Shaping a minibinder against a YgiT family zinc finger protein

A tryptophan in a loop near the N-terminus was the most distinctive residue of the site on this YgiT family zinc finger protein, whose sequence here may be just one domain. Nothing was measured in a laboratory: every structure was predicted, and every effect was judged from the computed interface.

Target: MKEQQIHWCDKCNKEVQFEEDKHFIERDETLTFKGETVTVIGAKIPVCHVCNNEITDEKLDTKIMQSAIKLWEEKTGKRFK

Starting design, a helical minibinder of 84 residues: MSPEELEREVREFKAIYEELSPADKARAIRLFLMKLMNAARSASKSMIREIISRLERVKREVAGLPEHPRLAEQALEMLRRMAQ

Here is the predicted structure of the unmutated complex.
């Protein structure tokens, strides 16, 4: 019983199997911080392998967020706290 | 996870959450809760109880969370089961 993350699909209403190199879609993902919009090019968005609903994965979603923060810092010249 | 790591995660979450537009806040919440749940799977029961206590405080400290109360409650229910 070790270590798989809990990958929950709200649409299927159940836990689903997740493979990081397989169960994602790629798209440009836009985030807005304090009125500044940044776009993470080619973000890997984790999805449910059964119904393609977007789900959460710690590694993939952290990468998206960290990329967005870096882009925001570059755009504004400011440092995120 | 150590208590210092838990505090770091909470500070990072709050900083990101405060800056995100309303439409994007749910992403930050889901990621934060996922990190806590994942940490709990390999943590001692006493550490899991610390995670629960801190998450309950985060629910009170983050005023905009009313729009996502079910996410935090679901995470708390799962964490409490893990701590039993």
């Amino acid at each position: 019983m070790k270590e798989q993350q809990i990958h929950w699909c709200d649409k299927c209403n159940k836990e689903v199997q997740f493979e990081e190199d397989k169960h994602f879609i790629e798209r440009d993902e836009t985030l807005t911080f304090k009125g500044e919009t940044v776009t993470v090019i080619g973000a890997k968005i984790p999805v449910c392998h059964v119904c393609n609903n977007e789900i959460t994965d710690e590694k993939l979603d952290t990468k998206i967020m960290q990329s967005a923060i870096k882009l925001w810092e570059e755009k504004t010249g400011k440092r995120f706290k | 996870m150590s208590p210092e790591e838990l505090e770091r995660e909470v500070r990072e979450f709050k900083a990101i959450y405060e800056e995100l537009s309303p439409a994007d806040k749910a992403r930050a919440i889901r990621l934060f809760l996922m990190k806590l749940m994942n940490a709990a799977r390999s943590a001692s029961k006493s550490m899991i109880r610390e995670i629960i206590s801190r998450l309950e405080r985060v629910k009170r400290e983050v005023a905009g969370l009313p729009e996502h109360p079910r996410l935090a409650e679901q995470a708390l229910e799962m964490l409490r089961r893990m701590a039993q």

Each step edited the baseline, the best design up to then. Edited residues are always the binder's, and the residues they touched are the target's.

1. Methionine 34, in helix 2, lay against Thr56 and Glu58 and was changed to glutamine. The modelled interface improved, making this the baseline. Gln34 kept those neighbors and hydrogen-bonded to the Ile6 backbone, so an amide of similar length probably suited this polar spot.

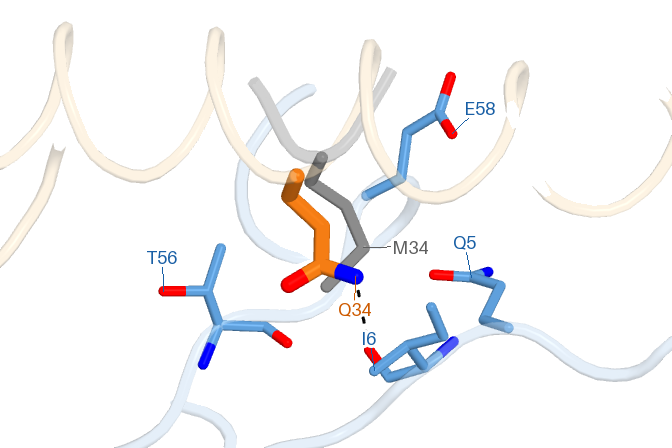
Methionine 34 to glutamine, with the old side chain gray, the new one orange, and target Gln5, Ile6, Thr56 and Glu58 blue. In every panel, a dashed line is a polar contact in that particular model; the text goes by what most predictions agree on, which may be fewer bonds.

2. Glutamate 12 to aspartate and isoleucine 16 to tryptophan, both in helix 1, came with glutamine 34 to histidine. Glu12 had grazed Lys81, Ile16 had nestled among Met65, Ile69 and Phe80, and Gln34 had bonded to Ile6. The variant ranked far worse and was dropped. Asp12 made no lasting contact, Trp16 lost Phe80, and His34 bonded to Gln5 instead, while binder Asn38 lost its own Gln5 bond. Any of these could have contributed.

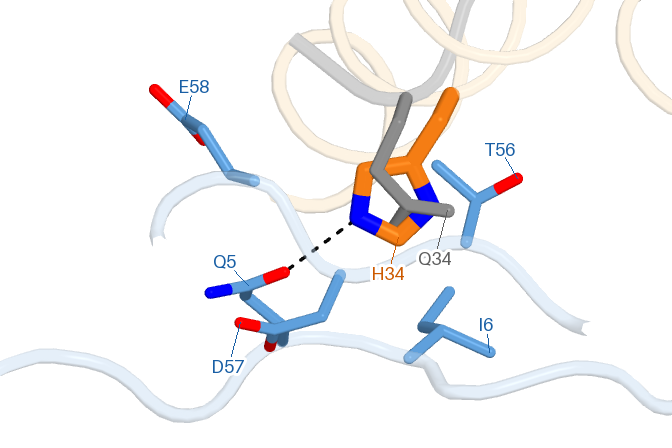
Glutamine 34 to histidine near target Gln5, Ile6, Thr56 and Glu58.

3. Glutamine 34 to histidine was paired with aspartate 24 to serine, in helix 2, where Asp24 had touched Leu31 and bonded to the Thr32 backbone. Predicted binding was far weaker, and the baseline stood. Ser24 kept the bond but lost Leu31. His34 made extensive contacts, yet binder Asn38 again lost its Gln5 bond, hinting that histidine competed for that partner.

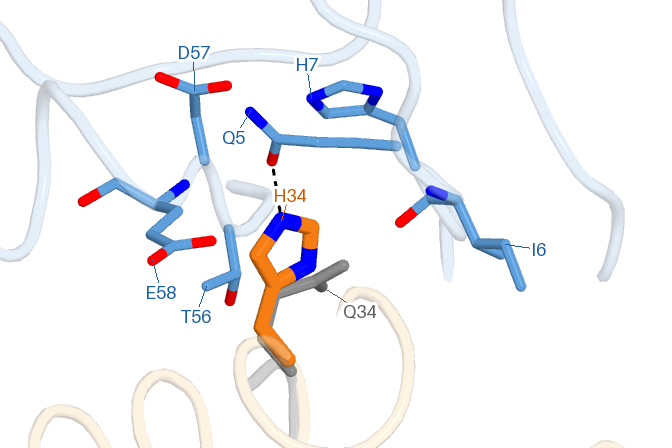
Glutamine 34 to histidine among target Gln5, Ile6, Thr56, Asp57 and Glu58.

4. The edits were leucine 20 to phenylalanine, arginine 30 to methionine and methionine 78 to phenylalanine. Leu20, in the loop after helix 1, had touched Phe33; Arg30, in helix 2, had brushed Thr56; Met78, in helix 4, had covered Ile6 and Trp8. This far poorer predicted binder was discarded. Phe20 added Leu31 and Met65, and Met30 settled against Thr56, but Phe78 lost Trp8 and binder Ile16 lost Ile69. The rings may have displaced their neighbors.

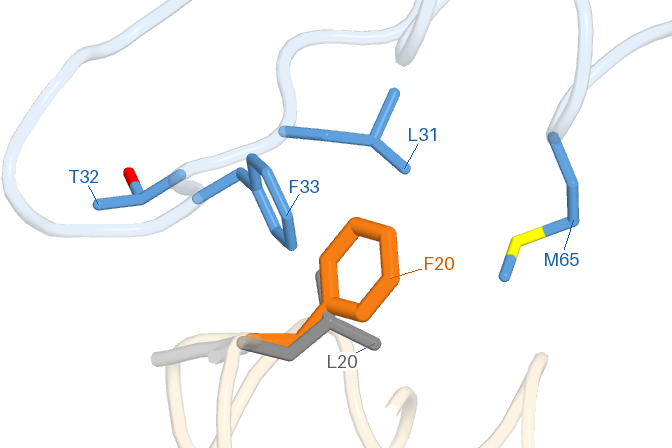
Leucine 20 to phenylalanine beside target Leu31, Phe33 and Met65.

5. Methionine 37 to leucine altered a helix 2 residue that skimmed Ile6, and methionine 78 to glutamine altered the contact with Ile6 and Trp8. The ranking barely moved, so neither was kept. Leu37 made no steady contact and Gln78 only grazed Ile6, suggesting that the methionine contacts mattered little here.

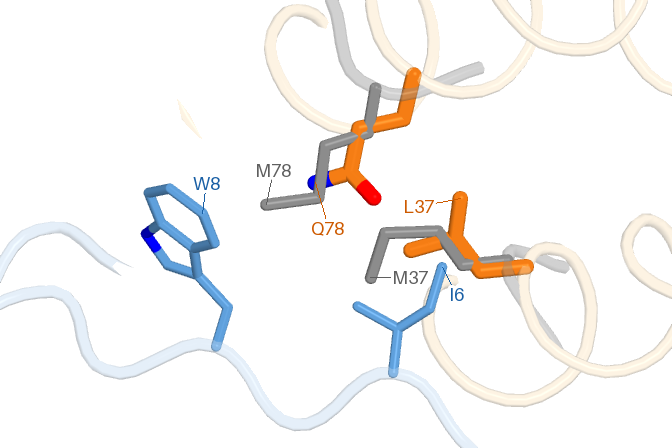
Methionine 78 to glutamine and methionine 37 to leucine near target Ile6 and Trp8.

6. Isoleucine 29 to leucine, in helix 2 without target contact, accompanied glutamine 74 to arginine, in helix 4. Gln74 had leaned on Trp8 and hydrogen-bonded to Asp10. The design was predicted to bind more tightly and became the baseline. Arg74 retained Trp8 and formed a salt bridge with Asp10, while Leu29 stayed out of contact. The charge pair was a plausible cause, though never tested alone.

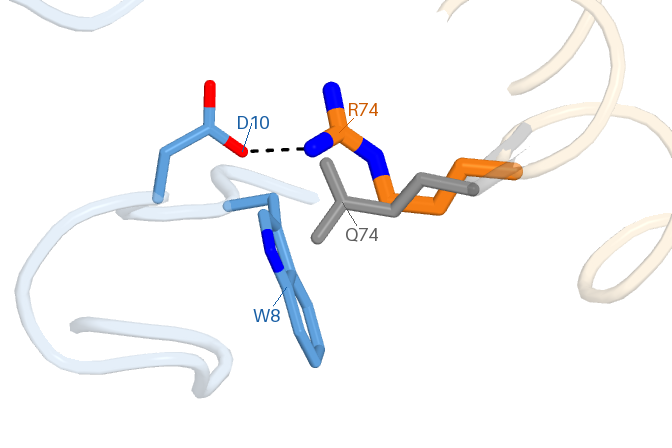
Glutamine 74 to arginine beside target Trp8 and Asp10.

7. Arginine 27, in helix 2, became leucine. It had formed salt bridges with Glu29 and Asp61 and touched Ile64 and Met65, close to the target's own Arg27. The modelled interface was about as good, and the arginine stayed. Leu27 rested against Asp61 and Met65; relief from like-charge repulsion perhaps offset the lost bridges.

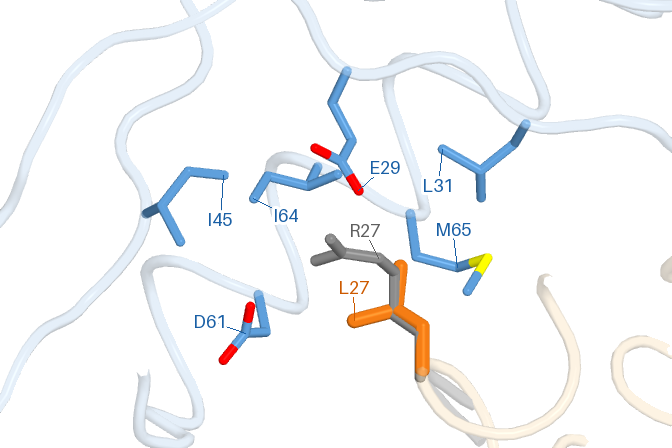
Arginine 27 to leucine among target Glu29, Asp61, Ile64 and Met65.

8. Leucine 31 to phenylalanine and arginine 41 to leucine both fell in helix 2. Leu31 had fitted against Glu58, Asp61 and Thr62, while Arg41 had touched Ile6 and bonded to the Gln4 backbone. The pair ranked far worse and was rejected. The model could not place the binder reliably, so crowding at 31 and a lost bond at 41 remained conjectures.

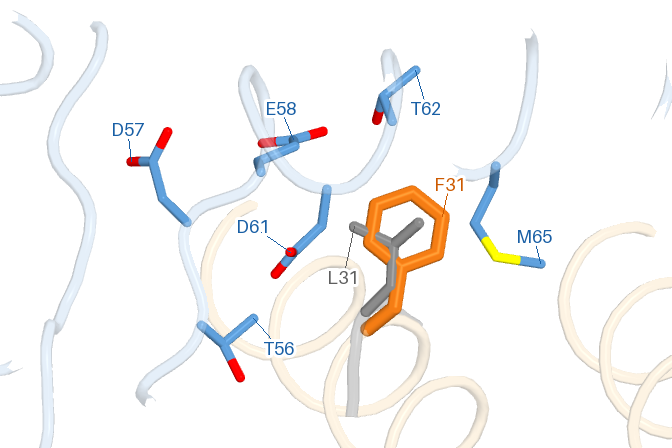
Leucine 31 to phenylalanine near target Glu58, Asp61 and Thr62.

9. Leucine 20 to glutamate, lysine 35 to leucine in helix 2, and methionine 78 to phenylalanine replaced residues touching Phe33, Glu58 and Trp8, respectively. The modelled interface deteriorated sharply, leaving the baseline in place. No trustworthy pose emerged, although a carboxylate beside Phe33 would be expected to fit poorly.

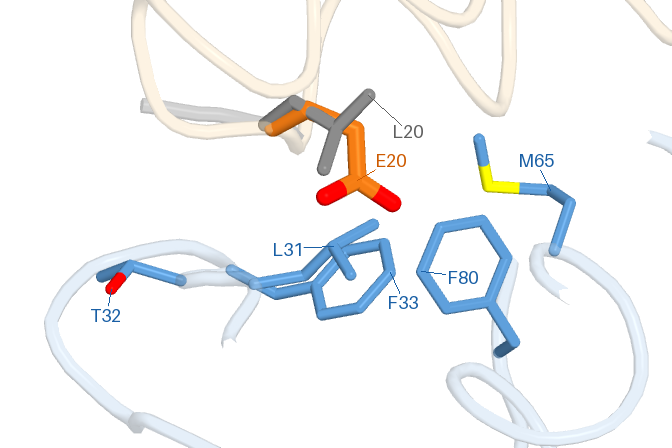
Leucine 20 to glutamate, laid onto the earlier pose, near target Leu31, Phe33 and Met65.

10. Isoleucine 16 to phenylalanine was the sole edit, at the contact with Met65, Ile69 and Phe80. The variant was predicted to bind more weakly and was set aside. Phe16 lay against Phe80 and Lys81, abandoning Met65 and Ile69. The ring apparently fitted this hydrophobic patch less well than the compact, branched chain.

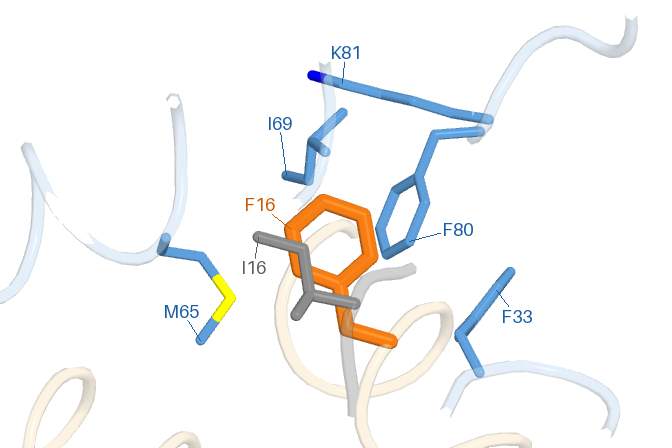
Isoleucine 16 to phenylalanine among target Met65, Ile69, Phe80 and Lys81.

11. Serine 21 to histidine, in the loop, joined arginine 30 to leucine and leucine 31 to asparagine. Ser21 had paired backbones with Thr32, Arg30 had touched Thr56, and Leu31 had met Glu58, Asp61 and Thr62. The result was a far poorer predicted binder, not carried forward. Its placement was too uncertain for contacts to explain why.

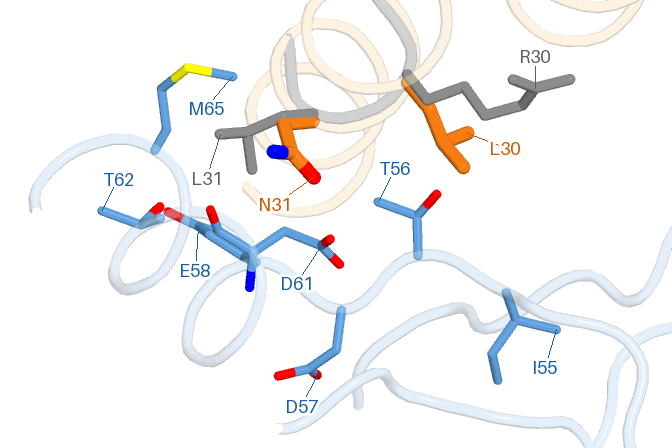
Leucine 31 to asparagine and arginine 30 to leucine, laid onto the earlier pose, near target Thr56, Glu58, Asp61 and Thr62.

12. Leucine 20 to lysine, aspartate 24 to tryptophan and methionine 37 to phenylalanine changed the contacts with Phe33, with Leu31 and Thr32, and faintly with Ile6, respectively. This design ranked far worse and went no further. The binder shifted: Lys20 met Met65, Trp24 spread from Leu31 to Met65, and Phe37 reached Trp8. Binder Ile16 left its patch entirely, a loss the new contacts seemingly could not repay.

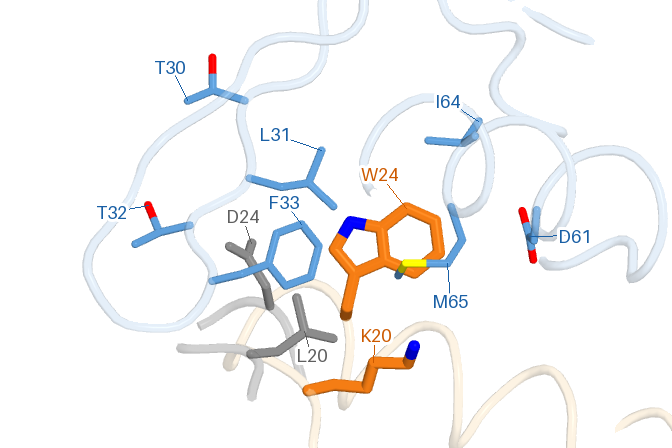
Aspartate 24 to tryptophan and leucine 20 to lysine near target Leu31, Thr32, Phe33 and Met65.

13. Arginine 30, resting against Thr56, was changed to lysine. Predicted binding was essentially unchanged, and the baseline held. Lys30 only skimmed Thr56 but kept the charge, so that contact was probably minor.

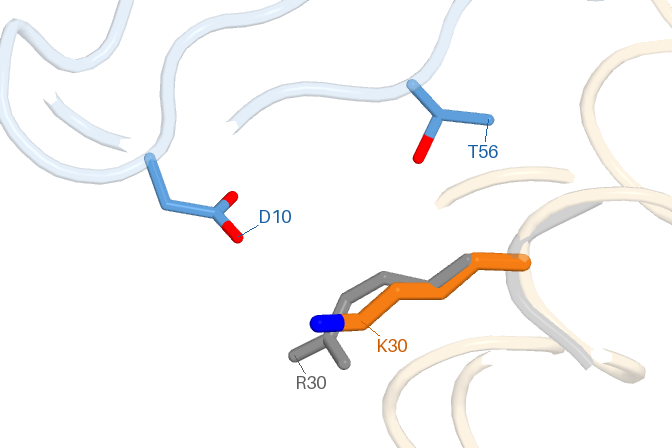
Arginine 30 to lysine near target Asp10 and Thr56.

14. Serine 21 to asparagine and aspartate 24 to leucine altered residues bonded to the Thr32 backbone, while methionine 82 to tryptophan altered a helix 4 contact with Ile6. The modelled interface deteriorated greatly, and the edits were dropped. Asn21 added a bond to Thr30 and Trp82 kept Ile6, but Leu24 could not bond to Thr32. Binder Ile16 again lost its patch, which may have been the larger cost.

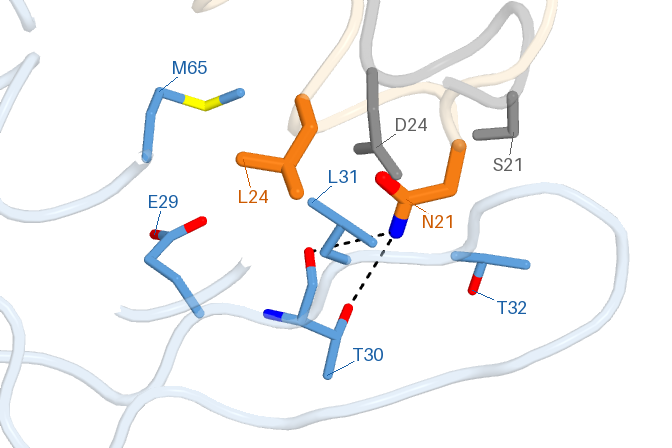
Aspartate 24 to leucine and serine 21 to asparagine beside target Thr30, Leu31 and Thr32.

15. Glutamate 12 to aspartate and alanine 15 to threonine, in helix 1, came with serine 21 to alanine. Glu12 had lacked a steady partner, Ala15 had grazed Phe80, and Ser21 had paired with Thr32. This better predicted binder became the baseline. Asp12 formed a salt bridge with Lys81, Thr15 sat against Phe80, and Ala21 preserved the backbone pairing, which needed no hydroxyl. Helix 1 was perhaps better seated, but credit could not be divided, and Asp12 had made no such bridge in step 2.

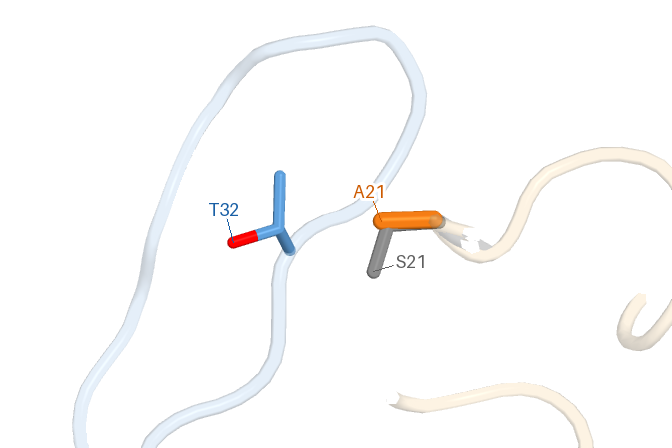
Serine 21 to alanine beside target Thr32.

16. Serine 42, in helix 2 with no lasting target contact, became arginine. The design ranked about the same and was not adopted. Arg42 found no steady partner either, presumably explaining the indifference.

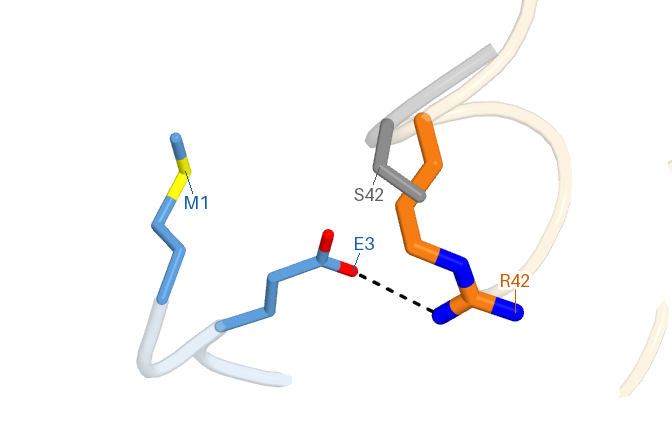
Serine 42 to arginine near target Met1 and Glu3.

17. Isoleucine 16 to tryptophan, alanine 21 to threonine and serine 42 to tryptophan changed the Met65 patch contact, the Thr32 pairing and a non-contacting position. Predicted binding weakened, so the baseline remained. Trp16 kept its patch and added Phe33, and Trp42 reached Glu3, but Thr21 lost the backbone bond. Bulk at 16 or branching at 21 may have disturbed that pairing.

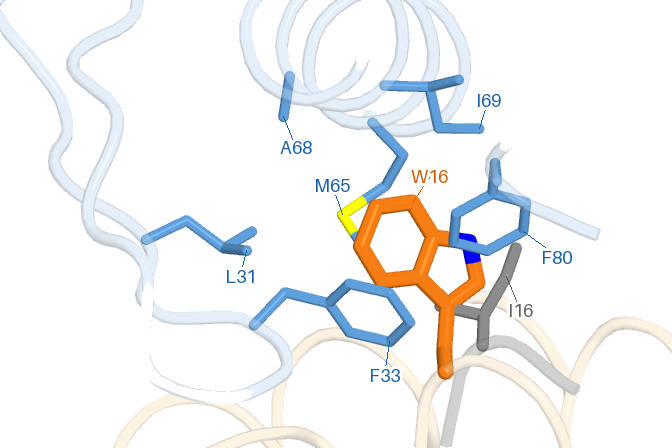
Isoleucine 16 to tryptophan among target Phe33, Met65, Ile69 and Phe80.

18. Threonine 15 to tyrosine, leucine 20 to phenylalanine and alanine 21 to aspartate replaced residues touching Phe80, Leu31 and Phe33, and Thr32, respectively. The variant ranked worse and was not kept. Tyr15 hydrogen-bonded to Lys34 and the Phe80 backbone, Phe20 reached Met65, and Asp21 kept the pairing. As in step 4, binder Ile16 lost Ile69 and binder Glu19 lost Phe80, suggesting crowding by Phe20.

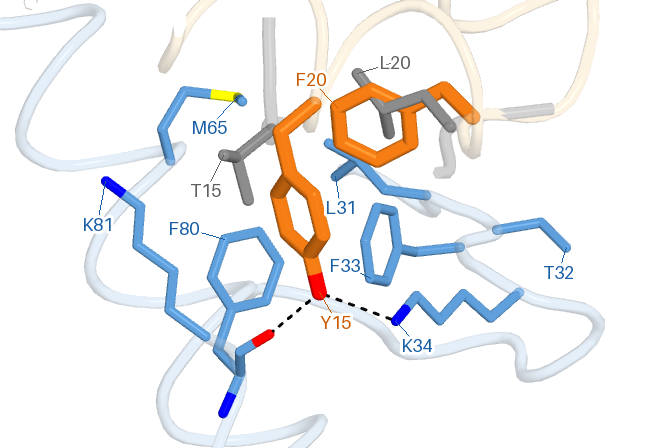
Leucine 20 to phenylalanine and threonine 15 to tyrosine near target Phe33, Lys34, Met65 and Phe80.

The best design came from step 15, combining Asp12, Thr15, Ala21, Leu29, Gln34 and Arg74. It ranked far better than the start, with a confidently predicted interface.

Final design: MSPEELEREVRDFKTIYEELAPADKARALRLFLQKLMNAARSASKSMIREIISRLERVKREVAGLPEHPRLAERALEMLRRMAQ

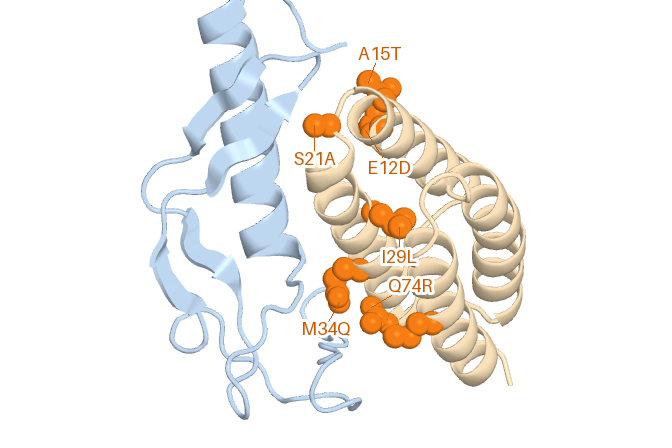
The final complex, with the target pale blue, the binder pale orange, and side chains that differ from the start as orange spheres.

The predictions favored moderately sized aliphatic side chains on the target's hydrophobic surface: binder Ile16 against Met65, Ile69 and Phe80, and binder Leu20 against Leu31 and Phe33. They favored backbone pairing from binder positions 19 and 21 to target Lys34 and Thr32, with a small residue at 21 and binder Asp24 also bonding to Thr32.

Along helix 2, the preferred designs held Leu31 against target Glu58 and Asp61, with amides at 34 and 38 bonding to the target's Ile6 backbone and, from 38, to Gln5. Complementary charges, binder Arg74 at target Asp10 and binder Asp12 at target Lys81, accompanied predicted gains. Binder positions 27, 30 and 42 tolerated the single edits tried.

The predictions disfavored aromatic rings at 16 and, with less certainty because those edits came in groups, rings at 20 or 31, charges at 20 and histidine at 34. Extra contacts did not pay when binder Ile16 lost its seat.